Scientist: What surface of the target does this minibinder cover?

Colleague: A largely helical face of small ribosomal subunit protein uS15, where nonpolar side chains lie among basic ones. The structures are computed rather than measured, and so is every verdict on whether binding rises, falls or holds.

Scientist: The target sequence is MPITKEEKQKVIQEFARFPGDTGSTEVQVALLTLRINRLSEHLKVHKKDHHSHRGLLMMVGQRRRLLRYLQREDPERYRALIEKLGIRG

Our starting binder, with 88 residues, is STEEIIEEMEKQVKEFLKSDEEAIRDLIVVVILYFDSQDLSEDMRRRLLRMLRAMANKSRELRRVVYEKLKGGDNPKVREVAEEFKPR

Predicted starting complex, target first:
């Protein structure tokens, strides 16, 4: 379940908009996506971990809000981010 | 608690219906994952169906996603719900 420092740094570097970027919408969404995917896998095994289910629900909500914000502010960045993350489903 | 989680899911469904289909797909997965882990009461089954109908009605693709995720679960009572969303 735990995300390593190395995994986090790799995602930050991949999605950073400039050197040192740890907080842009793209980085935030990418880190949430890593956390969502990892927690989803955890819950397939640990099905009765209802605290983690609530956390997953909250993170999906957070990611939606950030994506809606980016879509409104910069549709080109939004499309690029969605394609890069594969969120299209 | 179970009731609090389901109430939050119901609230999020209403908000997510205003979003792009990609966001709705994410919520479908989370809802079904949760209910697959539960011993479904009649009340829980009714609430699950209500949420899934609202999301599935947004598009044929979302209906397909609902069907596939329900069928793919481990809980027989959740798989049973899939029959309502069978492709036609």
């Amino acid at each position: 379940m735990p995300i390593t420092k190395e995994e986090k740094q790799k995602v930050i570097q991949e999605f950073a908009r400039f050197p040192g970027d740890t907080g842009s919408t793209e980085v935030q969404v990418a880190l949430l996506t890593l956390r969502i995917n990892r927690l989803s896998e955890h819950l397939k095994v640990h099905k009765k971990d209802h605290h983690s289910h609530r956390g997953l629900l909250m993170m999906v909500g957070q990611r939606r809000r950030l994506l809606r914000y980016l879509q409104r502010e910069d549709p080109e960045r939004y499309r690029a981010l969605i394609e890069k993350l594969g969120i299209r489903g | 608690s179970t009731e609090e989680i389901i109430e939050e899911m119901e609230k999020q469904v209403k908000e997510f219906l205003k979003s792009d289909e990609e966001a709705i797909r994410d919520l479908i997965v989370v809802v079904i994952l949760y209910f697959d882990s539960q011993d479904l009461s009649e009340d829980m089954r009714r609430r699950l169906l209500r949420m899934l109908r609202a999301m599935a009605n947004k598009s044929r693709e979302l209906r397909r996603v609902v069907y596939e995720k329900l069928k793919g679960g481990d809980n027989p009572k959740v798989r049973e719900v899939a029959e309502e969303f069978k492709p036609r």

Each candidate is compared with the template, the best design so far. Is F16H worth pursuing for binding?

Colleague: No, it is predicted to bind worse. In the binder's first helix, F16 rests against target V60, G61 and R64. Histidine only grazes target R64 and R68, and neighboring hydrogen bonds to those arginines disappear. Despite new salt bridges from binder D20, a smaller, more polar ring seems a poor substitute.

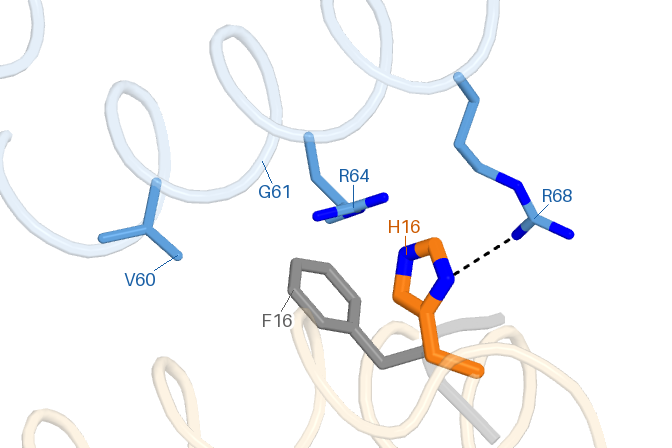
F16H near target V60, G61, R64 and R68, with the old side chain gray, the new one orange and target residues blue. These views use one predicted model apiece and draw its polar contacts as dashes; some don't hold up in repeat predictions, and the text doesn't count them.

Scientist: Would M9T+F16W+V30Y tighten or loosen the grip?

Colleague: Loosen it greatly, by prediction, with no reliable placement on the target. Binder M9 and F16 in the first helix and V30 in the second normally cover the target's nonpolar stretch from L56 to G61. Larger rings might crowd it, but no single swap can be blamed.

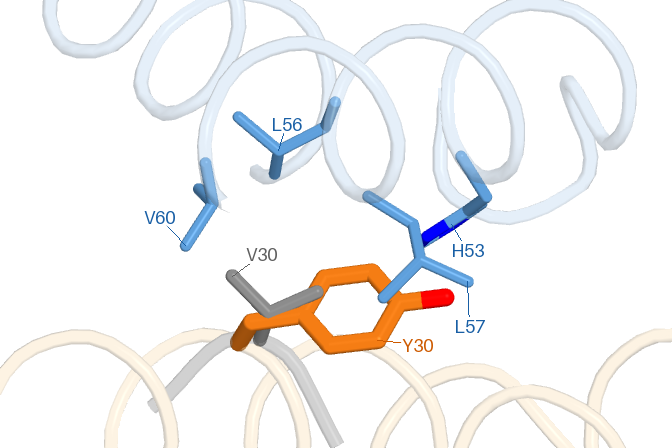
V30Y with target H53, L56, L57 and V60.

Scientist: I'm tempted to drop I5F+E15G+M51I. Would I miss a better binder?

Colleague: Yes, its modelled binding is better, and it becomes the template. In the first helix, I5 touches target R54, whereas phenylalanine also reaches H53 and L57. G15 keeps the backbone hydrogen bond to target R64, and position 51, in the third helix, makes no lasting target contact either way. The ring's broader coverage is a plausible cause, though the swaps arrive together.

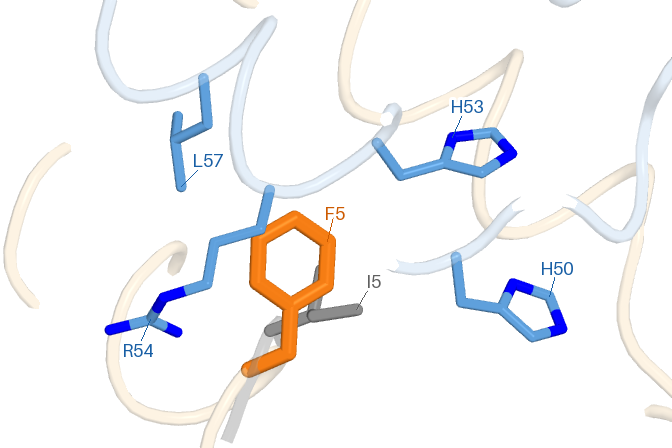
I5F with target H50, H53, R54 and L57.

Scientist: Does A23T merit pursuing?

Colleague: No, predicted binding falls sharply. This second-helix position touches target R64 with either residue, but binder D20 loses its hydrogen bond to target Y78, and binder V30 leaves target V60. Branched threonine may need more room than alanine's site offers.

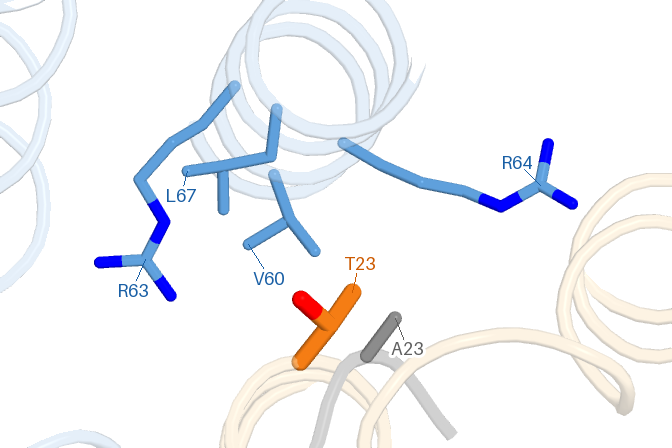
A23T with target V60, R63, R64 and L67.

Scientist: Does Q12W make the grip tighter or looser?

Colleague: Looser, in the prediction. Q12, in the first helix, lies against target L57. Tryptophan keeps that and adds G61, while binder S37 loses a backbone hydrogen bond to target K48. These contacts don't clearly explain the decline.

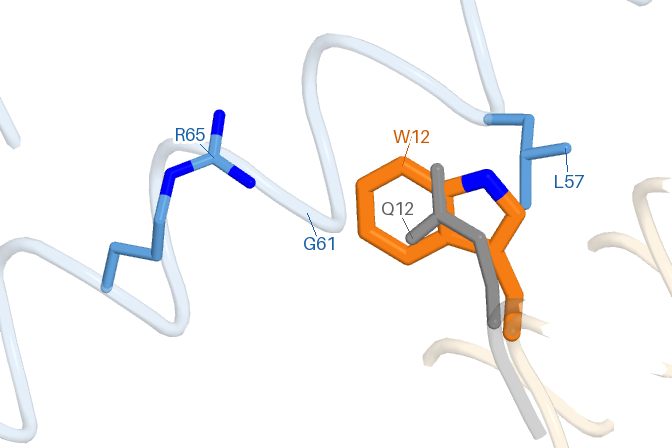
Q12W with target L57, G61 and R65.

Scientist: Would skipping D26F cost us a better binder?

Colleague: Yes, it is expected to bind better and is our new template. D26, in the second helix, touches target V60 and forms a salt bridge with R63. Phenylalanine lies against both and extends to target T33 and I36, while binder E22 takes over the salt bridge. The ring probably buries surface that aspartate cannot.

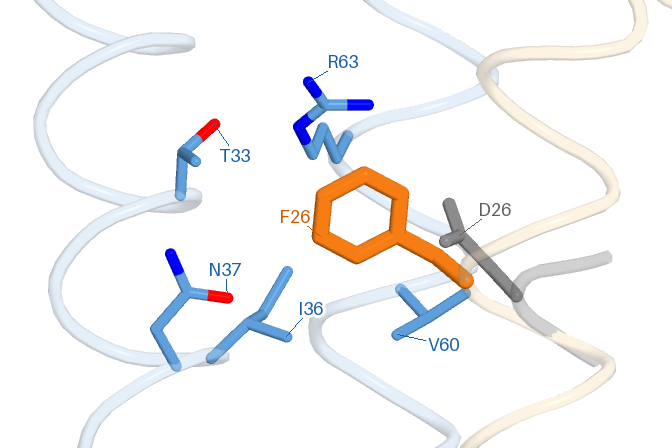
D26F with target T33, I36, N37, V60 and R63.

Scientist: Is S19A+E22L+F26M worth following up?

Colleague: No, it is predicted to be far worse, with no trustworthy docked arrangement. It removes the hydroxyl that binder loop residue S19 offers target R64, the charge that E22 pairs with target R63, and the ring at 26. Their separate costs are unresolved.

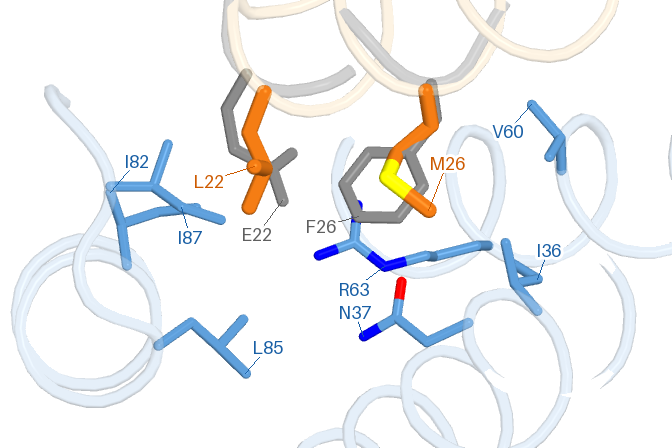
F26M and E22L, laid onto the earlier design's pose, with target I36, N37, V60, R63, I82, L85 and I87.

Scientist: Would F26L strengthen or weaken the hold?

Colleague: Weaken it, as modelled. Leucine retains target V60 and R63 but loses T33 and I36. Being nonpolar apparently isn't enough here without the ring's reach.

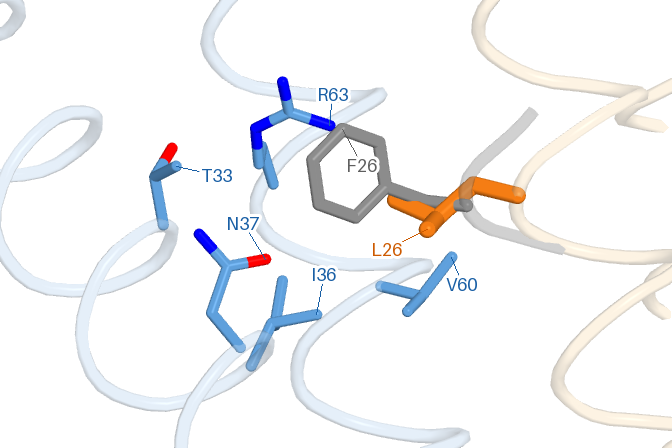
F26L with target T33, I36, N37, V60 and R63.

Scientist: If I leave out Q38T, do I miss an improvement?

Colleague: No, computed binding declines steeply. Q38, in the loop after the binder's second helix, hydrogen-bonds to target H50, which the shorter threonine scarcely reaches. Binder F26 also loses target T33. Length may matter, though these changes only partly explain so large a drop.

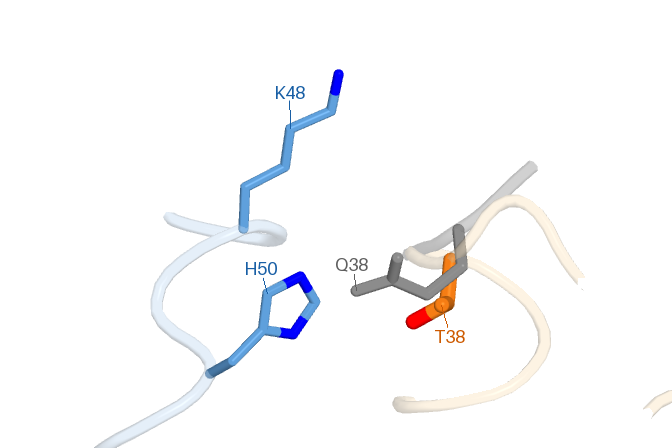
Q38T with target K48 and H50.

Scientist: Is F26R one to pursue?

Colleague: No, it is predicted to bind much worse. Arginine keeps target I36 and hydrogen-bonds to N37 and S40, but abandons T33, V60 and R63. The binder shifts, breaking its hydrogen bonds from S19 to target R64 and from D20 to target Y78. A positive charge probably fits badly on a nonpolar patch beside R63.

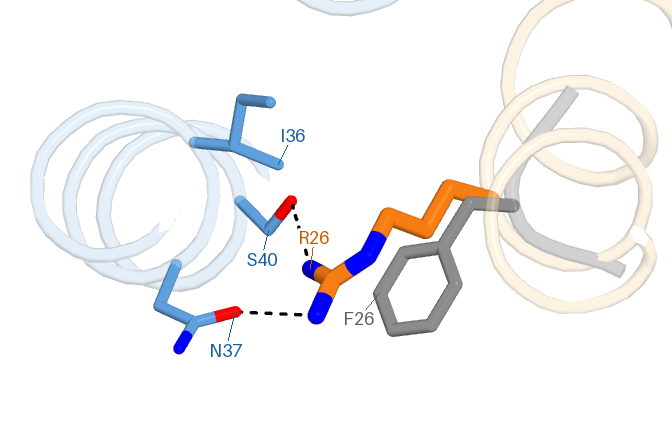
F26R with target I36, N37 and S40, the old binder laid onto the new pose.

Scientist: Which way does E21S+V29A+L33A move the grip?

Colleague: Toward much looser, the prediction says, and no convincing complex emerges. Along the binder's second helix, E21 has no regular target partner, V29 brushes target S40, and L33 sits against target S40 and K44. Trimming the nonpolar pair could leave a gap, but no swap is isolated.

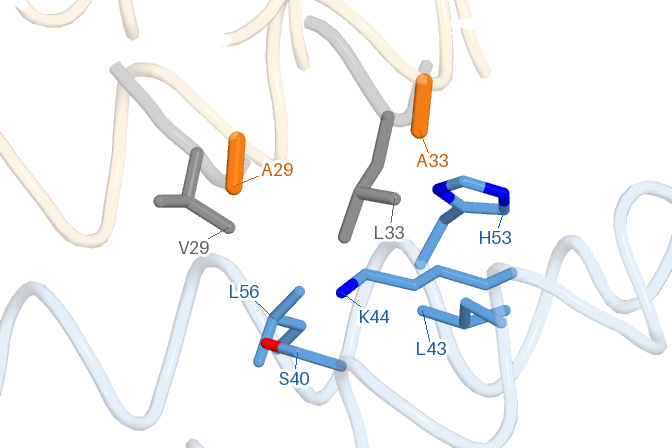
L33A and V29A, laid onto the earlier design's pose, with target S40, L43, K44, H53 and L56.

Scientist: I'm inclined to drop E22Q. Would I lose a better binder?

Colleague: No, it is expected to bind about the same. Glutamine gives up the salt bridge to target R63 but still leans on target I82, suggesting that this charge is dispensable.

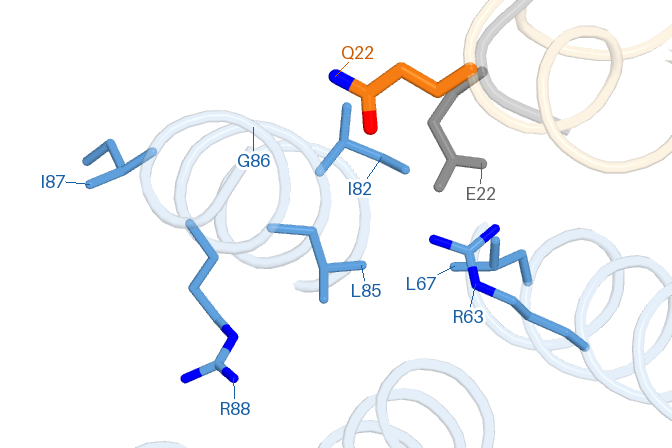
E22Q with target R63, L67, I82, L85, G86, I87 and R88.

Scientist: Is D74E worth pursuing?

Colleague: Not for binding, which is essentially unchanged in the prediction. Either acid in this binder loop forms a salt bridge with target K47. The longer glutamate also rests against that lysine, without evident benefit.

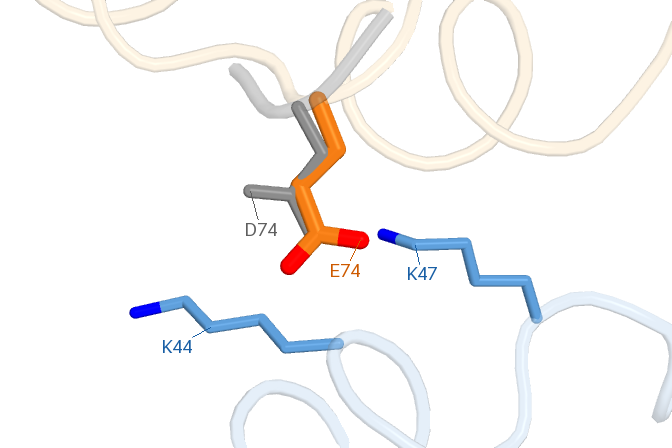
D74E with target K44 and K47.

Scientist: Would S19Q tighten or loosen things?

Colleague: Likely neither, as computed. Glutamine trades serine's hydrogen bond to target R64 for packing against it, and binder Q12 loses target L57. That hydrogen bond seems replaceable.

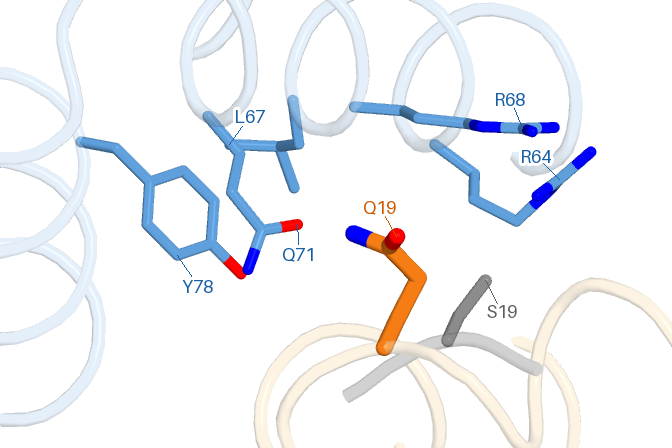
S19Q with target R64, L67, R68, Q71 and Y78.

Scientist: Would dropping A23E mean missing a better binder?

Colleague: No, predicted binding is far poorer, and no dependable pose is found. Binder A23 only skims target R64 in this template. An acid might seem suited to that arginine, but together with threonine's result, this suggests too little space.

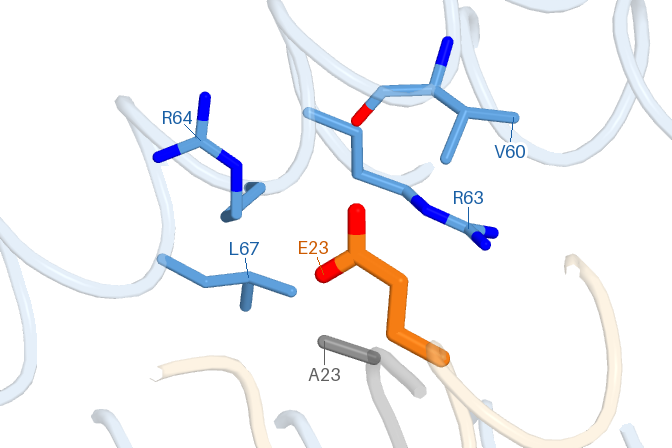
A23E with target V60, R63, R64 and L67.

Scientist: Does G15E deserve pursuing?

Colleague: Yes, it is predicted to bind better and becomes the template. The restored glutamate keeps the backbone hydrogen bond to target R64 and adds a salt bridge to it. It may also steady the first helix, since glutamate favors helices more than glycine does. So the earlier glycine probably wasn't what helped its candidate.

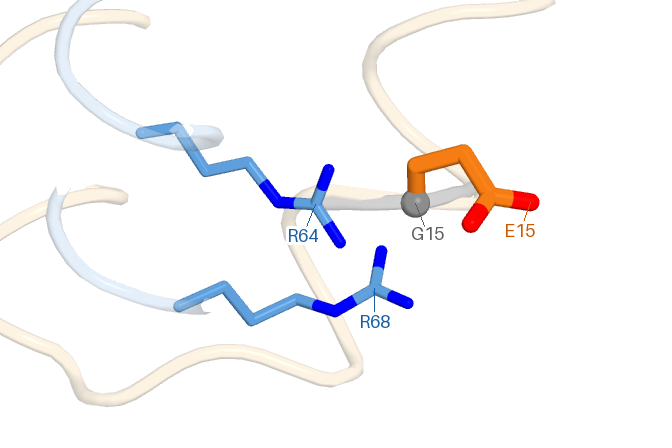
G15E with target R64 and R68.

Scientist: Which design comes out best overall?

Colleague: This one, carrying I5F+D26F+M51I relative to the start. It has far better predicted binding and a confidently modelled interface: STEEFIEEMEKQVKEFLKSDEEAIRFLIVVVILYFDSQDLSEDMRRRLLRILRAMANKSRELRRVVYEKLKGGDNPKVREVAEEFKPR

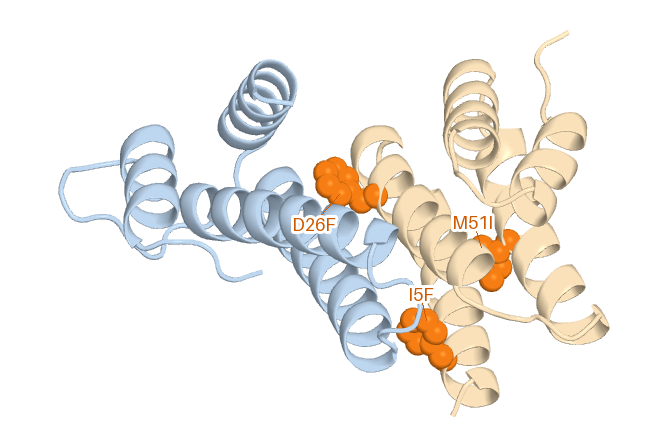
The final complex, with the target pale blue, the binder pale orange and side chains that differ from the start as orange spheres.

Scientist: What does this target want from a binder?

Colleague: The predictions favor nonpolar coverage with polar partners around it. Phenylalanine suits binder position 26, across target T33, I36, V60 and R63, and position 16, over target V60, G61 and R64. Binder F5, M9, V30 and L33 extend that coverage, though none is tested alone. Around it, the predictions favor glutamate at binder 15 for target R64, alanine at 23 and glutamine at 38, although Q38's bond to target H50 isn't evident in the final model. Glutamine is tolerated at binder 19 or 22, and either acid at 74.

They disfavor larger side chains at binder 23, leucine or arginine at 26, histidine at 16, tryptophan at 12 and threonine at 38. An added contact is no guarantee of better predicted binding, especially when others are lost elsewhere.